The binder covered a surface of the replication terminator protein made up of a helix, a neighbouring β-strand and nearby loops. It was a 67-residue minibinder whose third strand paired with the target's strand through backbone hydrogen bonds, while its helix lay against the target's helix. All structures and binding outcomes here are computational predictions, and none comes from an assay.

Target sequence: MGLDIKALARGALEEKFDIEVDKVINNIMDPNTSFKQKRKVTITLEFTPKDEQRDFVDVLVNATSIVAPYGPIKTAIIIGKENGEYAAEEINRGQIPGQTSLEDNDKVIQMNKEAN

Starting binder sequence: SKITITKEKELKLGGRPISVTAKQTIYDDGSLKIKYTFNFPGDDDDDYSDDEEFAEELIDSFLDKLN

Predicted complex (target, then binder):
């Protein structure tokens, strides 16, 4: 192949590739994602002749990536019953000063159970 | 109908193998599509403190293979 891919579109292909690889590497190193999932970078080149002589060809380049999703977030809630109705509150939040959920039980968070 | 050719190649970058699949499709209208898929293994989560340098090596290796 005699085409200089590295210089293609004044380096735009390399730039797009670098962006997508950076996304993959950052995703691999992110502790919030699974370390066992495979990640992918895909480079697509499309060459379309402009006429029957095929001496003028359009080139379309693209780069995309598939990364691992964020893993589950771990937290805990406490569930209580008040007047026959359930209420829930998150525990051990390290709440911002000035407001707490434990003050005199005057704040009750009703569980949002959706009918299926 | 269209013709599809698939080739697989392994690149070594920082001592790690990265598999590349190249799929070439030639369409009835004379168009050519080439798709390179780079598969990064996720089961080796060692310390990658030089991630930028690793990414640059990967890009250079890819571009060398295209020539």
């Amino acid at each position: 192949m005699g085409l200089d891919i590295k210089a293609l579109a004044r380096g735009a292909l390399e730039e797009k590739f670098d962006i997508e690889v950076d996304k993959v590497i950052n995703n691999i190193m992110d502790p919030n994602t699974s370390f066992k999932q495979k990640r992918k970078v895909t480079i697509t080149l499309e060459f379309t002749p402009k006429d029957e002589q095929r001496d003028f060809v359009d080139v379309l380049v693209n780069a995309t990536s598939i990364v691992a999703p964020y893993g589950p977030i771990k937290t805990a809630i406490i569930i209580g019953k008040e007047n026959g109705e359930y209420a829930a509150e998150e525990i051990n939040r390290g709440q911002i000063p000035g407001q707490t959920s434990l003050e005199d039980n005057d704040k009750v968070i009703q569980m949002n159970k959706e009918a299926n | 109908s269209k013709i599809t050719i698939t080739k697989e190649k392994e690149l070594k970058l920082g001592g790690r193998p990265i598999s590349v699949t190249a799929k070439q499709t030639i369409y009835d209208d004379g168009s050519l599509k080439i798709k390179y898929t780079f598969n990064f293994p996720g089961d080796d989560d060692d310390d990658y403190s030089d991630d930028e340098e690793f990414a640059e090596e990967l890009i250079d290796s890819f571009l060398d293979k295209l020539n």

Each design was made from the best one so far, called the parent, and compared with it.

## Design 1: F62Y

Predicted binding under F62Y was impaired, so the starting binder remained the parent. In the binder's helix, F62 had rested against target I43, whereas the tyrosine found no lasting partner. The added hydroxyl probably suited this nonpolar spot poorly.

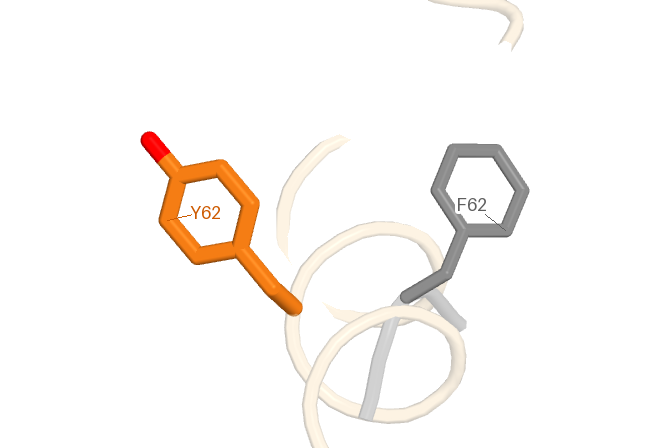
F62Y, with the old binder laid onto the new pose, the old side chain in gray and the new in orange; target residues, blue in other close-ups, are too distant to be drawn. In every panel, a dashed line is a polar contact in that particular model; only those that persist from model to model count as bonds in the text.

## Design 2: A55R

Grafting A55R onto the parent left its modelled grip about the same, and it was not kept. The alanine, in the binder's helix, had only grazed target D18, V21 and D22. Arginine formed salt bridges with both aspartates and leaned on the valine, but these contacts brought no clear benefit.

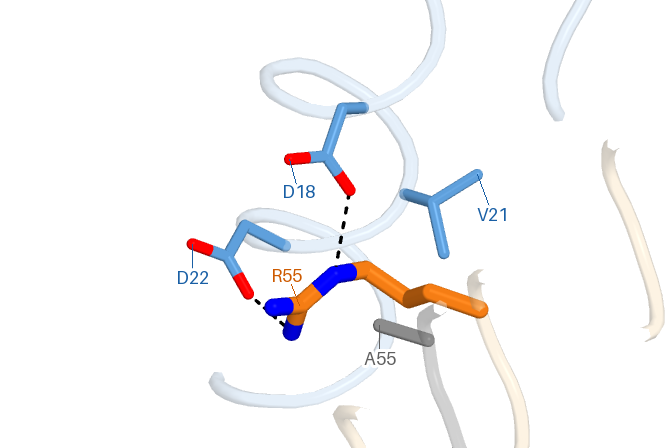
A55R beside target D18, V21 and D22.

## Design 3: D64E

With D64E in place, the binder was predicted to bind about as well, and the parent stood. The helix residue D64 had formed a salt bridge with target K6, while the longer glutamate held no steady contact. That bridge therefore seemed to contribute little.

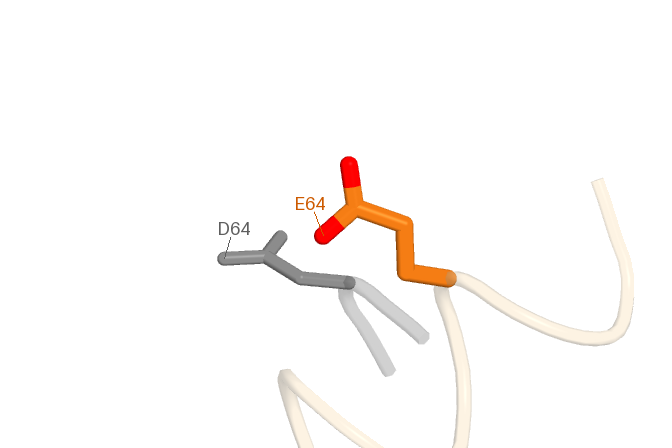
D64E, with the old binder laid onto the new pose and no target residue near enough to draw.

## Design 4: K33E/F40Y

Computed binding under K33E/F40Y was weaker, and both strand mutations were dropped. The binder adopted a different pose, with residue 33 moving from target T44 and E46 to T42. Binder F40 had packed against target V24, R39 and V41 and hydrogen-bonded to the R39 backbone; the tyrosine met target F35 instead. The charge reversal, the hydroxyl or both could have been responsible.

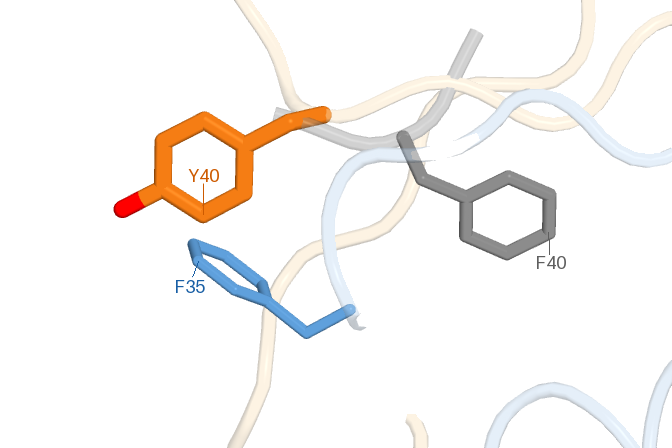
F40Y near target F35, with the old binder laid onto the new pose.

## Design 5: K35R

Introducing K35R left the predicted grip essentially unchanged, so the lysine stayed. At this strand position, arginine kept the positive charge and the packing against target T42. It also hydrogen-bonded to target T44, to no evident advantage.

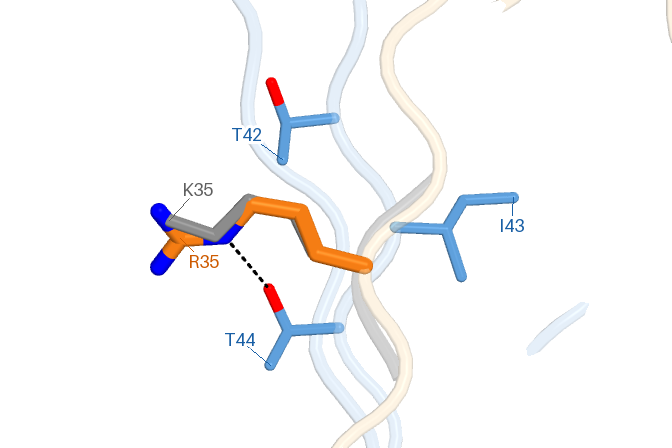
K35R beside target T42, I43 and T44.

## Design 6: F38Y

With F38Y in place, the binder was expected to bind worse, and the parent was retained. From the binder's strand, F38 had nestled among target F17, V41 and I43 and paired with the V41 backbone. The tyrosine variant could not be placed reliably, perhaps because this hydrophobic patch had neither room nor a partner for a hydroxyl.

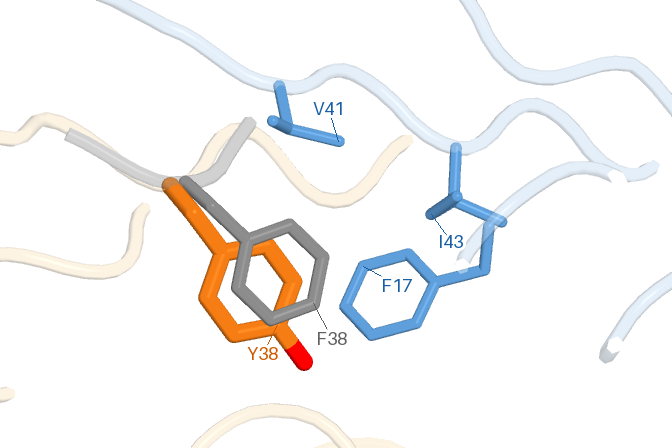
F38Y with target F17, V41 and I43.

## Design 7: G42L

Predicted binding under G42L was preserved, and the parent did not change. The binder's loop glycine had skimmed target residues F35 to R39. Leucine lay against target K36, Q37 and K38, but binder D43 lost its backbone hydrogen bond to target F35, so gain and loss may have cancelled.

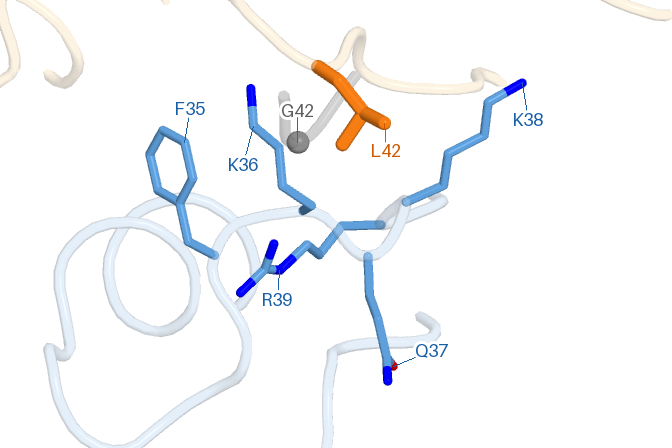
G42L alongside target residues F35 to R39.

## Design 8: F38L

Grafting F38L onto the parent improved its modelled grip, and this design became the parent. Leucine kept the contact with target F17 and the backbone bond to target V41, though it packed less against the target's strand. Binder L63 now reached target F17 too. A smaller, still nonpolar side chain may have let the helix settle more comfortably.

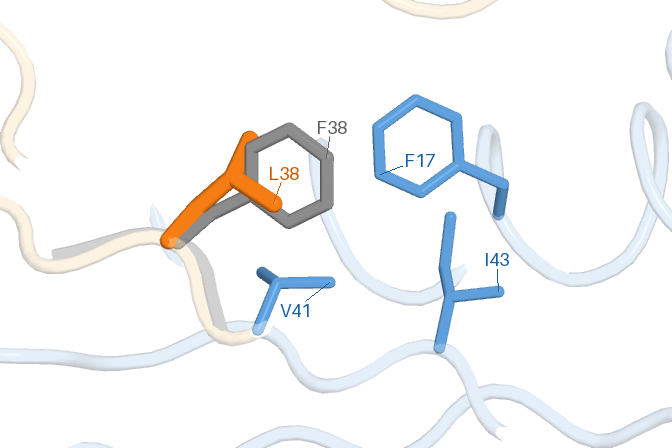
F38L with target F17, V41 and I43.

## Design 9: Y36N/G42I

Carrying Y36N/G42I, the binder was predicted to bind worse, and neither mutation was kept. Asparagine preserved the strand's backbone bond to target I43, and isoleucine packed along target K36, Q37 and K38, which glycine had only brushed. Binder T37 gained a hydrogen bond to target T42, and binder I59 met target E14. These gains did not explain the decline, and neither mutation was tried alone.

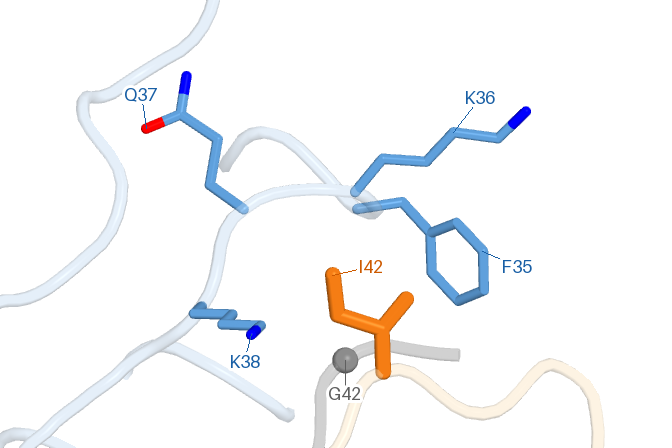
G42I beside target F35, K36, Q37 and K38.

## Design 10: Y36F

Modelled binding under Y36F was impaired, so the tyrosine stayed. The backbone bond to target I43 survived, but binder F54, L58 and I59 lost their respective contacts with target I25, V21 and D18. Binder E56 also came near the like-charged target E14. The hydroxyl may have helped indirectly to position the binder's helix.

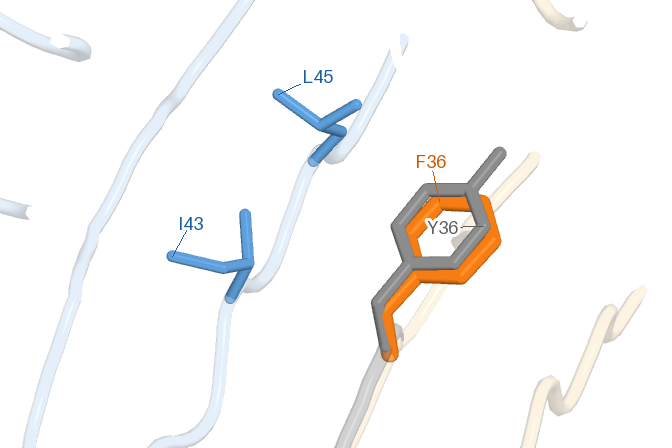
Y36F with target I43 and L45.

## Design 11: K35W

Putting K35W into the parent greatly loosened its predicted grip, and it was discarded. Lysine had lain against target T42, whereas tryptophan left the binding arrangement uncertain. Since arginine had been tolerated, this site probably suited a flexible, positively charged chain better than a bulky ring.

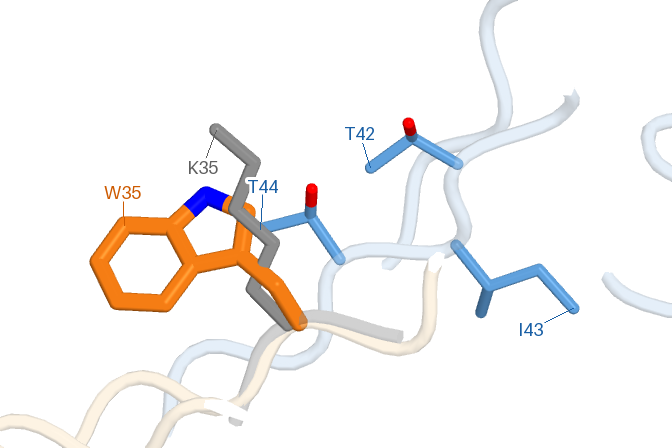
K35W with target T42, I43 and T44.

## Design 12: D43A/D46H

With D43A/D46H in place, the binder was expected to bind better, and both loop mutations passed into the parent. Binder D43 had by now been only marginally in touch with target F35; alanine packed against it and made a backbone hydrogen bond. Binder D44 also bonded to that residue's backbone and rested on target K36. Position 46 had no steady contact before or after. Removing negative charge may have helped this acidic loop settle, but the credit belonged to the pair.

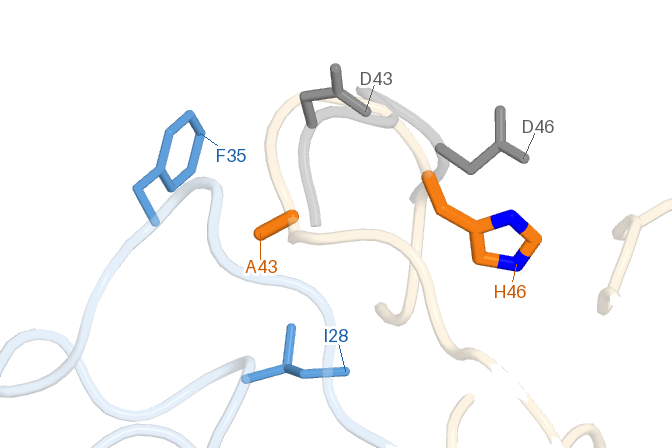
D43A/D46H with target I28 and F35, the old binder laid onto the new pose.

## Design 13: K33I/D60M

Predicted binding under K33I/D60M was severely impaired, and the parent stood. On the binder's strand, isoleucine kept target E46 but lost T44. On its helix, methionine made no lasting contact, giving up a salt bridge to target K6 along with an unfavourable approach to target E14. Binder K35 shifted from target T42 to T44, and binder D44 let go of target F35 and K36. The effects of the two mutations could not be separated.

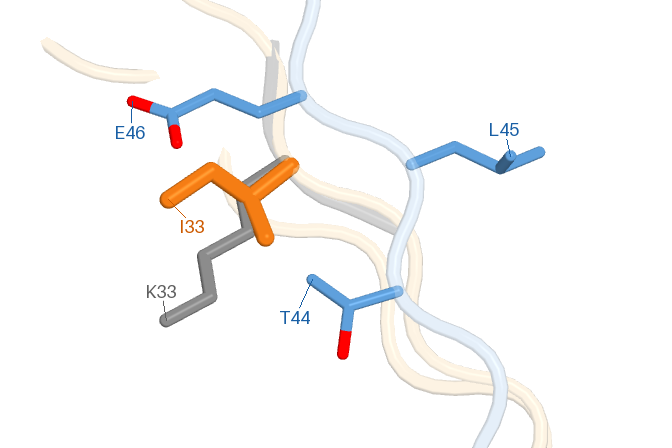
K33I beside target T44, L45 and E46.

## Design 14: L66I

Grafting L66I onto the parent tightened its computed grip, and it was carried forward. Near the end of the binder's helix, both side chains touched target I5, while binder Y48 lost contact with target I25. The β-branched shape may have fitted better, but the contacts did not account for the gain.

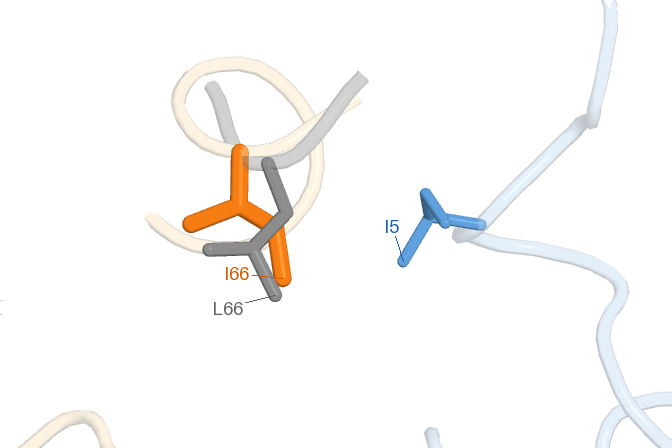
L66I next to target I5.

## Design 15: I59F

With I59F in its helix, the binder was predicted to bind worse, so the isoleucine stayed. It had sat on target F17, D18 and V21, whereas the ring reached target K6, L13, E14 and F17. Contacts shifted elsewhere too: some formed, but binder L38, F40 and A43 lost their packing against target V41, V21 and F35, respectively. The extra bulk probably disturbed the wider fit.

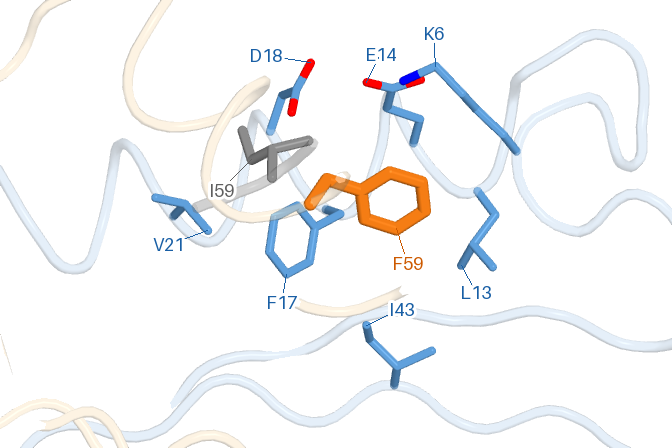
I59F among target residues including K6, L13, E14, F17, D18 and V21.

## Design 16: Y36F/P41D

Modelled binding under Y36F/P41D was much weaker, and the pair was dropped. Phenylalanine kept the backbone bond and packing with target I43. Binder P41 had lightly touched target I28 and K38; aspartate formed a salt bridge with that lysine, while binder F40 lost target V21. Y36F alone had hurt an earlier parent, and losing proline's rigidity may have added to the cost.

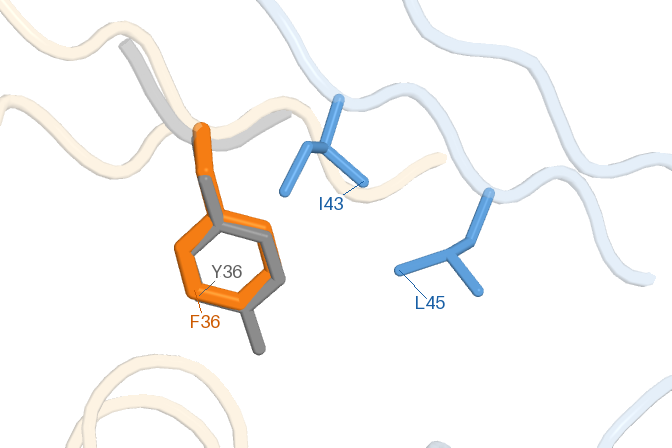
Y36F, from the paired mutations, with target I43 and L45.

## The best design and what the target wanted

The best design carried F38L/D43A/D46H/L66I. It was predicted to bind far better than the starting binder, with a confidently modelled interface.

Final binder sequence: SKITITKEKELKLGGRPISVTAKQTIYDDGSLKIKYTLNFPGADDHDYSDDEEFAEELIDSFLDKIN

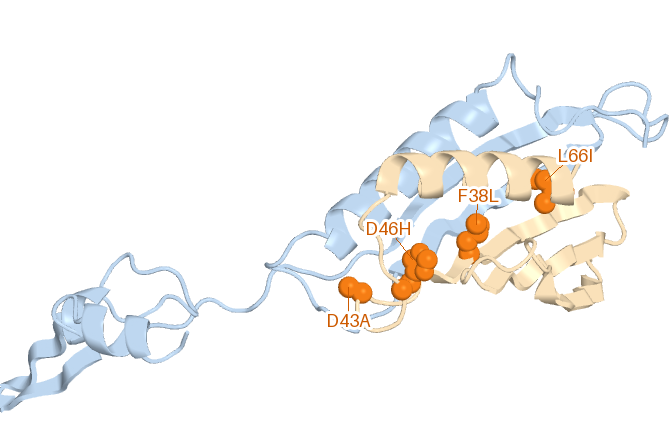
The whole final complex, with the target in pale blue, the binder in pale orange and the side chains that differ from the start as orange spheres.

The predictions favoured a binder strand paired through the backbones of L32, I34, Y36, L38 and F40 with the target's strand from R39 to F47. Beside it, nonpolar side chains at binder positions 38, 40, 59, 62 and 63 covered the patch around target F17, V21, V24, V41 and I43. Size seemed to matter, since the binder did better with leucine at 38 and isoleucine at 59 than with phenylalanine at either. The predictions also favoured tyrosine at binder position 36, lysine or arginine at 35, isoleucine at 66 against target I5, and the less acidic A43/H46 loop beside target F35.

They argued against hydroxyl-bearing rings at binder positions 38 and 62 and against tryptophan at 35. Replacing binder K33, F40, P41 or D60 also fared badly, though these were changed only in paired mutations. Extra salt bridges or side-chain hydrogen bonds alone brought no clear predicted gain; what this target appeared to want was intact strand pairing flanked by well-fitted nonpolar side chains.